Sequence variants of a minibinder against a Lactobacillaceae cell growth regulatory protein

The target was a cell growth regulatory protein from Lactobacillaceae, possibly a single domain of it. Its site combined hydrophobic side chains from helices, strands and loops with exposed backbone and several charged residues.

Target sequence: MTNYIPERQDIIWLDFDPSAGSEIEKRRPAVVISHSGYSKLTNLTLVCPITNAQNNRFKRDNYLIPVNDIGDITGFVNPLQVRTYDFKVRRAIKAAEMDDATFFKVLTFVRQIVD

Starting sequence of the 64-residue minibinder: MKLSKEELEDIKQEQVSNFLEVAKKNPKLKKIVMKALRESKKEGKGEAARQKALLELIRYILQN

Structure prediction before any mutation:
């Protein structure tokens, strides 16, 4: 049993939803944007995924935020995809902490969505 | 980055919808959501007031 509670600015590995017609979940990195108190209370965490794939939702990619290389983690934060997961069910583990400058960009964008 | 008002509104609606779907399945979050929605009824009516209340709840969750 893990005692890990996701903290804001953590980069975590977690299991995402399986592909259609598949039971295999995809493990991908994500950045935690919720407060740890919320996670303690609910077993949930709010994250933005980090992917190499580009989803050009508006036919432009200027919203994707590049991640500085941290261990084996590379890619882009998608701040338009704020997602909620049960971090215990999804077997979340901490991989790193995101740098302050990149995390500030992520939060600034997410705040536009929630304001 | 510069999203149009319409693009931003579409994203807000999607985020609220996804958040509510999780709340339906998580009793602790459901209680928090229902409290926020009850309080918003005192301030306004309709879907716009409800959306605003849920976005504010998400923003609160992002704070320390």
């Amino acid at each position: 049993m893990t005692n890990y509670i996701p903290e804001r600015q953590d980069i975590i590995w977690l299991d995402f939803d399986p592909s259609a017609g598949s039971e295999i979940e995809k493990r991908r990195p994500a950045v935690v944007i919720s407060h740890s108190g919320y996670s303690k209370l609910t077993n949930l965490t709010l994250v933005c995924p980090i992917t190499n794939a580009q989803n050009n939702r508006f036919k432009r990619d200027n919203y994707l935020i590049p991640v500085n290389d941290i261990g084996d983690i590379t890619g882009f934060v998608n701040p338009l995809q704020v997602r909620t997961y049960d971090f215990k069910v999804r077997r979340a583990i901490k991989a790193a902490e995101m740098d302050d400058a990149t995390f500030f960009k992520v939060l600034t964008f997410v705040r536009q969505i929630v304001d | 980055m510069k999203l149009s008002k319409e693009e931003l509104e579409d994203i807000k609606q999607e985020q609220v919808s996804n958040f509510l779907e999780v709340a339906k399945k998580n009793p602790k979050l459901k209680k928090i959501v229902m409290k926020a929605l009850r309080e918003s009824k005192k301030e306004g009516k309709g879907e716009a007031a409800r959306q605003k209340a849920l976005l504010e709840l998400i923003r609160y969750i992002l704070q320390n």

All structures and outcomes described here were computed predictions, and binding was never measured.

In the starting complex, the binder's first helix laid Ile11 against target Phe58, Leu80 and Ile113, and Val22 against target Leu44 and Thr84. Its second helix reached target Thr42 and Leu44, while its third covered target Ile33, Tyr38, Leu46 and Val114. All mutations were in the binder, and each design was made from and compared with the best sequence so far, termed the parent.

For Lys12Asn, predicted binding to the target was lower. In the first helix, Lys12 had rested on target Ile113 and hydrogen-bonded to the backbone of Asp115. Asparagine kept no stable contact, probably because it was too short, and neighboring binder Ile11 also lost its contact with target Ile113. Lysine was retained.

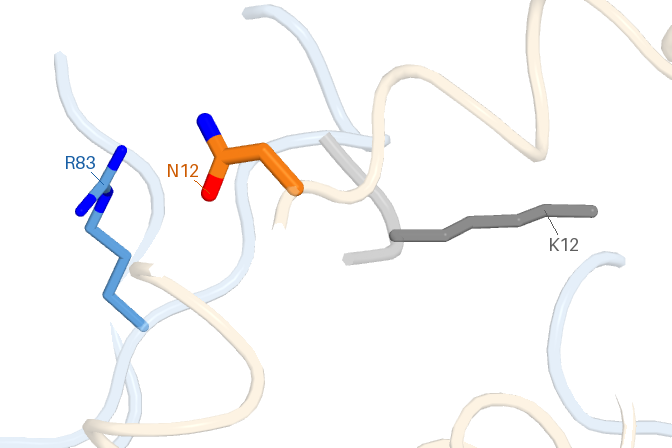
Lys12Asn near target Arg83, with the old binder overlaid on the new pose, the old side chain gray, the new one orange and the target residue blue. These views use one predicted model apiece and draw its polar contacts as dashes; the text goes by what most predictions agree on, which may be fewer bonds.

Following Glu14Leu/Ile32Asn, the binder was predicted to bind far less tightly, and the pair was discarded. Glu14 had formed a salt bridge with target Arg57, whereas Ile32, in the second helix, had only grazed target Leu41 and Thr42. The variant could not be placed reliably on the target. Loss of the charge pair or a fold disturbed by the polar asparagine could have been responsible, but the mutations were not separated.

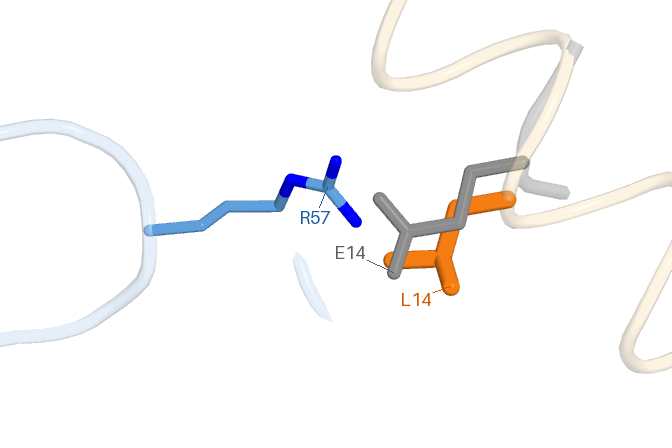
Glu14Leu beside target Arg57.

When Leu62Ile was made, modelled recognition of the target improved, and this design became the parent. Both isomers, at the end of the third helix, lay against target Ile33 and hydrogen-bonded through their backbone to target Arg8. Binder Ile61 gained a contact with target Ser34, suggesting that the β-branched side chain seated the helix end more snugly.

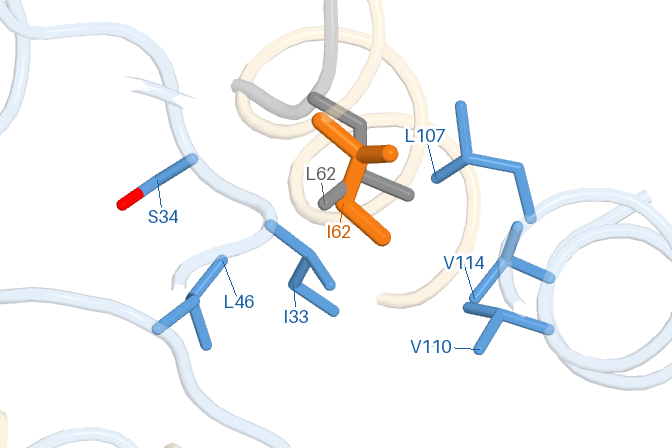
Leu62Ile among target Ile33, Ser34, Leu46, Leu107, Val110 and Val114.

The binder was changed by Gln15Ala/Gln63Asp. Predicted binding was enhanced, and both mutations were carried forward. Alanine gave up the hydrogen bonds from Gln15 to the backbone of target Leu80 and Val82, while nearby binder Asn18 gained one to the backbone of target Thr84. Gln63 had scarcely reached the target, but aspartate formed a salt bridge with target Arg111. That charge pair was a plausible source of the gain, although neither mutation was examined alone.

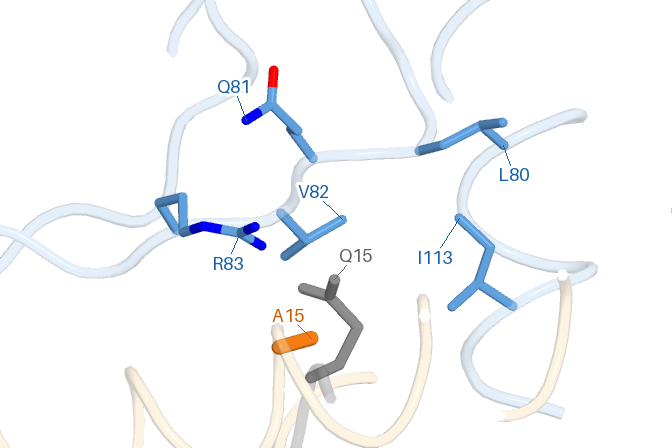
Gln15Ala with target Leu80, Gln81, Val82, Arg83 and Ile113.

For Ile32Met/Asp63Glu, computed binding was steady, and the parent was kept. Glutamate preserved the salt bridge to target Arg111, suggesting that charge mattered more than length there. Methionine made no lasting contact, but Ile32 had only brushed target Leu41, so little was given up.

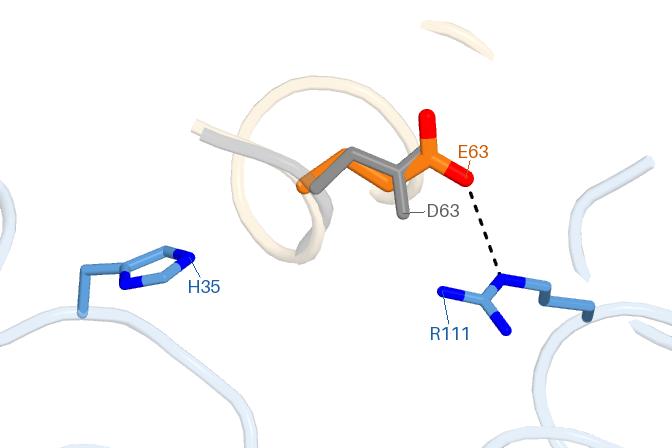
Asp63Glu near target His35 and Arg111.

Following Lys28Met, the binder was expected to bind about as tightly as the parent, which stayed in place. In the second helix, Lys28 had touched target Thr42 and hydrogen-bonded to the backbone of Leu41. Methionine lay against both, apparently an even trade of a polar contact for a nonpolar one.

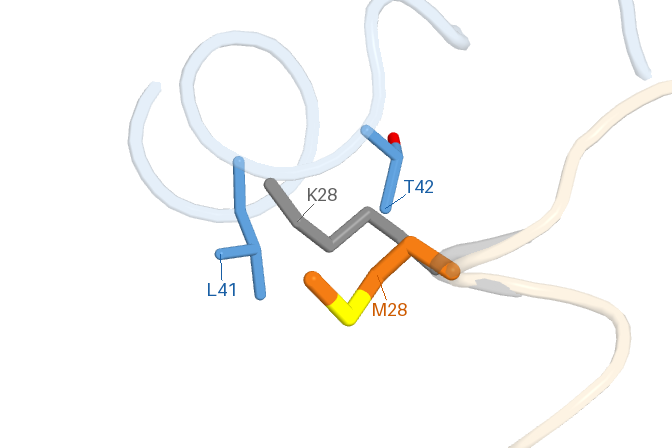
Lys28Met beside target Leu41 and Thr42.

When Asn64Met was made, predicted recognition continued essentially unaltered, and the mutation was not adopted. The terminal methionine settled against target His35, which asparagine had hardly reached, and nearby backbone hydrogen bonds rearranged. A contact at a presumably mobile chain end may have been worth little.

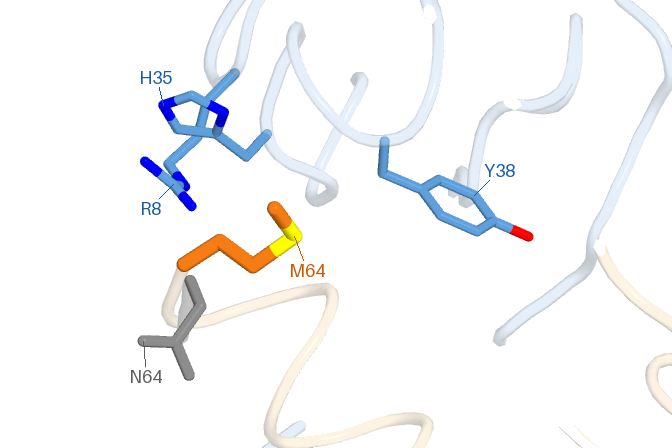
Asn64Met with target Arg8, His35 and Tyr38.

The binder was changed by Lys28Val/Arg59Lys. There was no net effect on predicted binding, so the parent remained. Valine, like methionine, contacted target Leu41 and Thr42. In the third helix, Lys59 kept the positive charge of arginine, along with its salt bridge to target Asp115 and its packing against Val114.

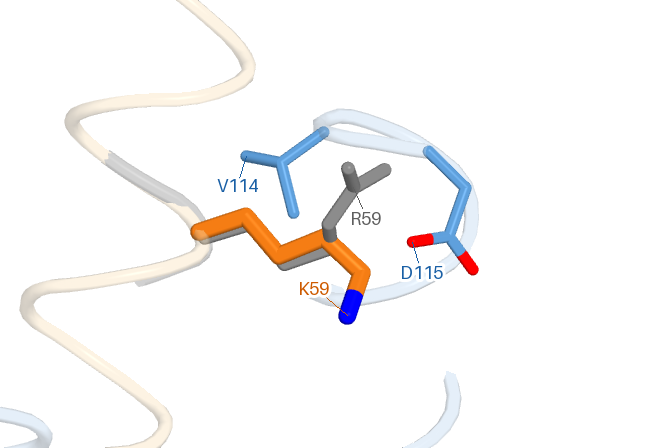
Arg59Lys beside target Val114 and Asp115.

For Leu55Tyr, modelled binding was lower, and leucine was kept. Leu55, in the third helix, had packed against target Val114, which tyrosine only skimmed. The larger, rigid ring probably matched this small aliphatic surface less well.

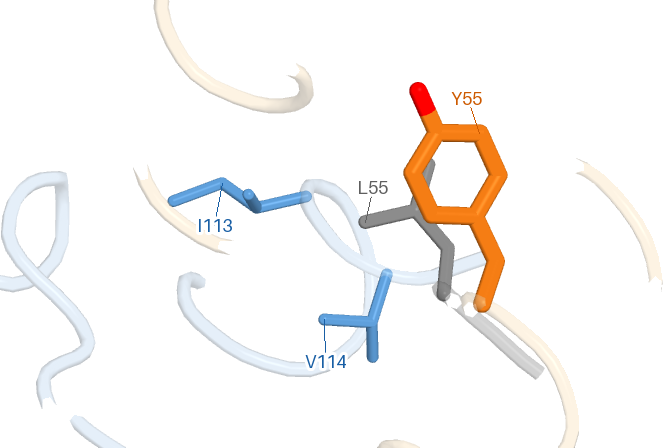
Leu55Tyr near target Ile113 and Val114.

Following Ile62Trp, the binder was predicted to bind far less tightly, and the design was set aside. Isoleucine had rested on target Ile33, whereas tryptophan also spread across Arg8, Leu46, Leu107, Arg111 and Val114. However, the salt bridges from binder Arg59 to target Asp115 and from binder Asp63 to target Arg111 disappeared. The bulky indole may have gained its contacts by displacing the helix end.

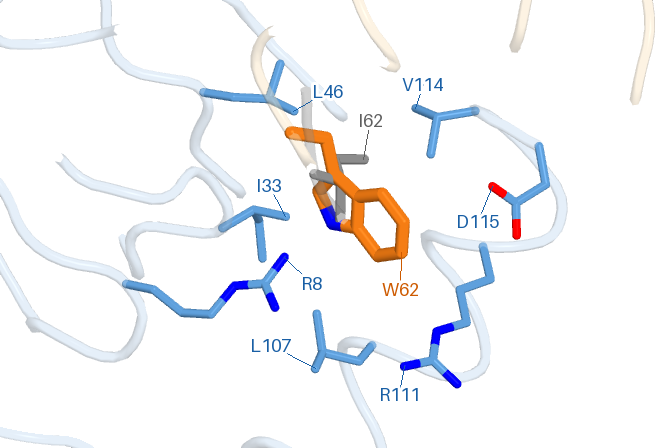
Ile62Trp among target Arg8, Ile33, Leu46, Leu107, Arg111, Val114 and Asp115.

When Asn26Ile/Ile62Phe was introduced, computed recognition deteriorated, and neither mutation was kept. In the loop after the first helix, Ile26 still touched target Leu44 but lacked asparagine's hydrogen bond to the backbone of Thr42. Phe62 left target Ile33 for Leu107, Val110, Arg111 and Val114, while binder Ile58 lost contact with target Val114. The missing bond, the aromatic bulk or both could have contributed.

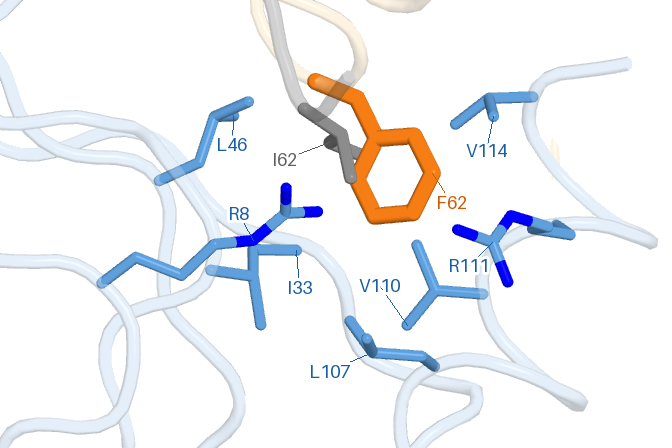
Ile62Phe among target Arg8, Ile33, Leu46, Leu107, Val110, Arg111 and Val114.

The binder was changed by Arg59Ile. No net effect on binding was predicted, and the parent stood. Isoleucine gave up the salt bridge to target Asp115 but stayed against Val114 and also touched Arg111. Nonpolar packing evidently could substitute for this charge pair.

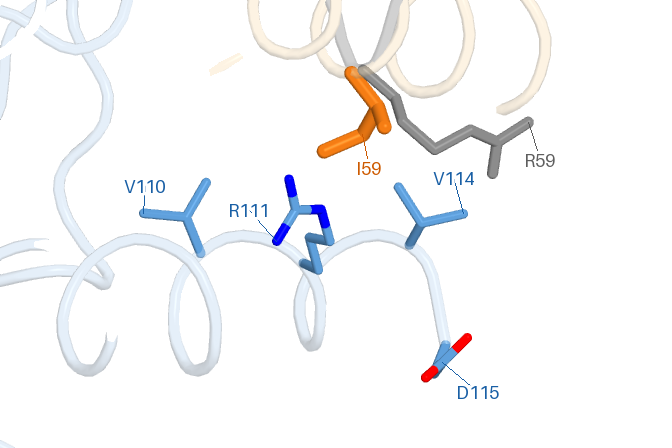
Arg59Ile with target Val110, Arg111, Val114 and Asp115.

For Ile58Tyr, predicted binding was lower, and isoleucine was retained. Tyrosine maintained this third-helix position's contact with target Val114 and added one with Leu46. The contacts alone did not explain the decline, although crowding by the ring was possible.

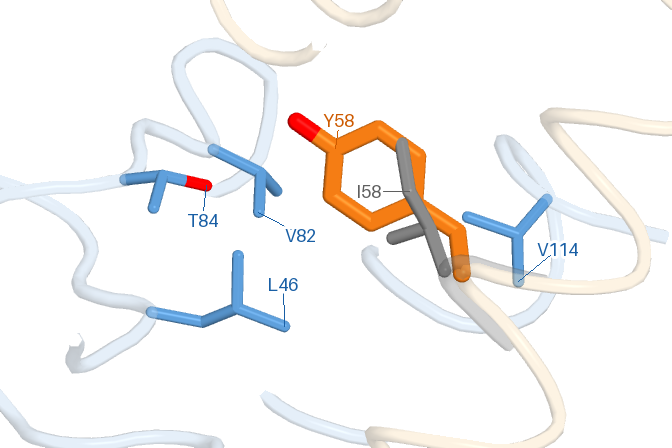
Ile58Tyr among target Leu46, Val82, Thr84 and Val114.

Following Leu55His, the binder was expected to bind less tightly, and the mutation was dropped. Histidine still lay against target Val114, while binder Arg59 came close to the like-charged target Arg111. Together with the tyrosine result, this suggested that position 55 suited an aliphatic side chain better than a partly polar ring.

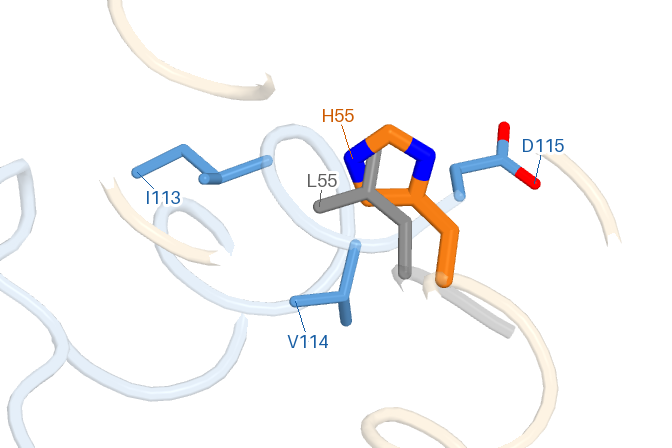
Leu55His near target Ile113, Val114 and Asp115.

When Phe19Leu/Ile58Met was introduced, modelled recognition was much as before, and the parent was unchanged. In the first helix, Phe19 had only grazed target Tyr38 and Thr84, and leucine remained marginal. Met58 contacted target Val82 in place of Val114, perhaps because a flexible chain could adapt where tyrosine could not.

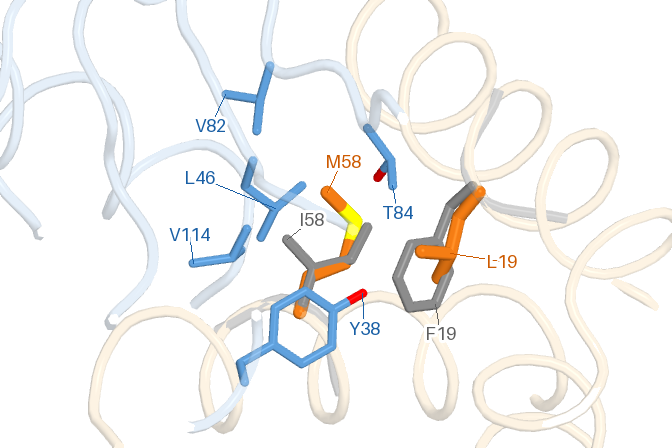
Phe19Leu/Ile58Met with target Tyr38, Leu46, Val82, Thr84 and Val114.

The binder was changed by Phe19Leu alone. Computed binding showed no net change, and phenylalanine stayed. Leucine kept a glancing contact with target Thr84 and lost the one with Tyr38. This implied that the preceding pair had not concealed opposing effects.

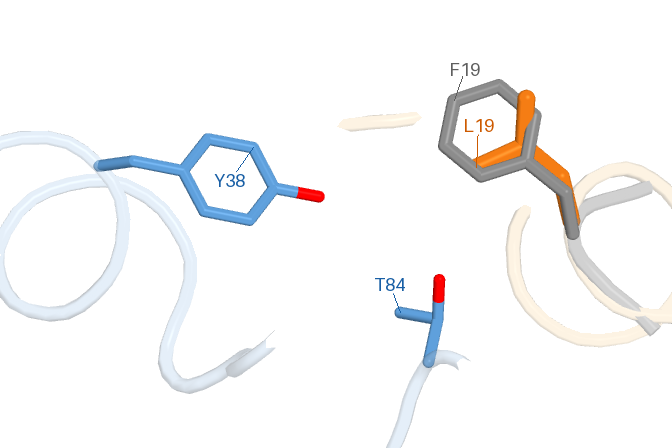
Phe19Leu near target Tyr38 and Thr84.

For Ile62Ser, predicted binding was lower, and isoleucine was kept. Serine touched target Ser34 and retained a backbone hydrogen bond with His35, but lost the packing against Ile33. The salt bridge from binder Asp63 to target Arg111 also broke. A small polar residue probably left this hydrophobic patch poorly covered.

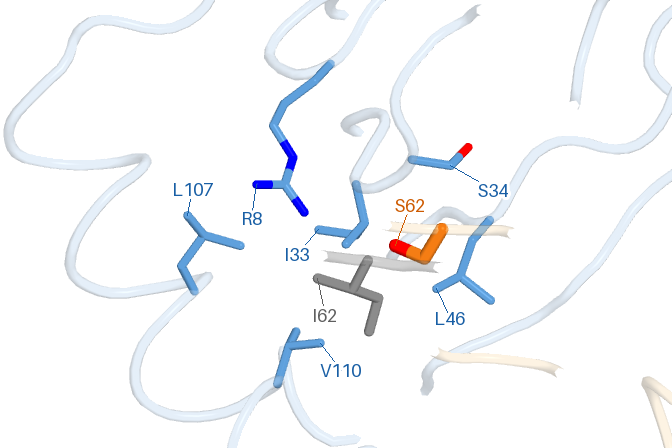
Ile62Ser among target Arg8, Ile33, Ser34, Leu46, Leu107 and Val110.

Following Lys12Arg/Ala15Leu, the binder was predicted to bind more tightly, and both mutations were adopted. Arg12 preserved lysine's packing against target Ile113 and added hydrogen bonds to the backbone of Ile113 and Asp115, as suits a long side chain rich in donors. Leu15 rested on target Val82, which alanine had scarcely reached. Either or both could have produced the gain.

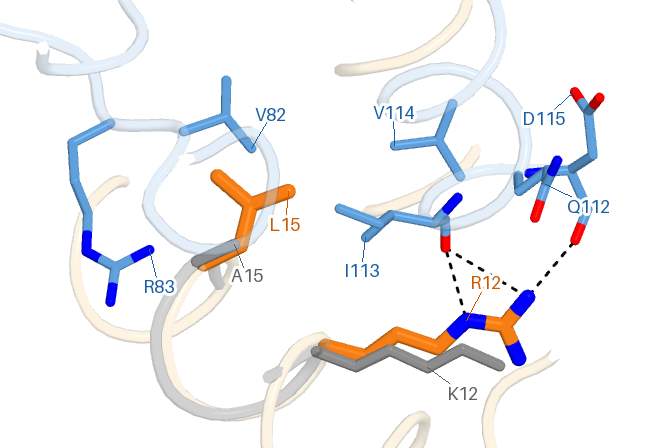
Lys12Arg/Ala15Leu with target Val82, Arg83, Gln112, Ile113, Val114 and Asp115.

This design was the best overall and differed from the start by Lys12Arg/Gln15Leu/Leu62Ile/Gln63Asp. Its predicted binding ranked far above that of the starting sequence, and its interface was modelled with confidence.

Final sequence: MKLSKEELEDIRQELVSNFLEVAKKNPKLKKIVMKALRESKKEGKGEAARQKALLELIRYIIDN

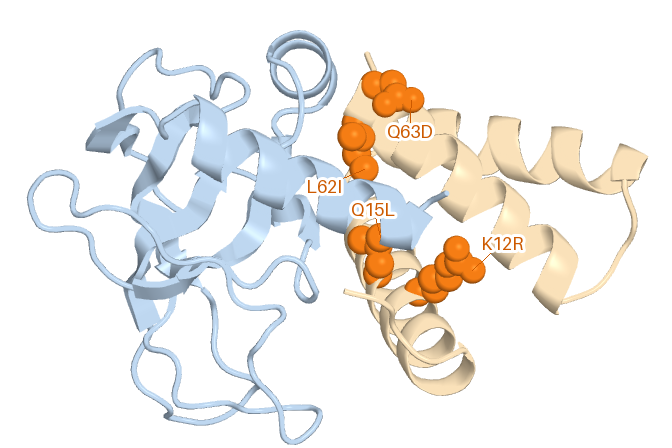
The final complex, with the target pale blue, the binder pale orange and side chains that differ from the start as orange spheres.

Overall, the predictions favored a binder that covered the target's hydrophobic surface with moderately sized aliphatic side chains and met its arginines with acids. In the first helix, this meant Ile11 against target Phe58, Leu80 and Ile113, and a long hydrogen-bond donor at position 12 together with leucine at 15. Binder Glu7 and Glu14 paired with target Arg60 and Arg57, and binder Val22 and Asn26 lay over target Leu44, although none of these, nor Ile11, was varied alone. In the third helix, the preferred residues were leucine at 55, isoleucine or methionine at 58, isoleucine at 62 against target Ile33, and an acid at 63 facing target Arg111. Binder positions 19, 28, 59 and 64 tolerated the substitutions tried. The predictions disfavored asparagine at 12, rings at 55, 58 or 62, serine at 62, and the combined loss of Glu14 and a hydrophobic residue at 32.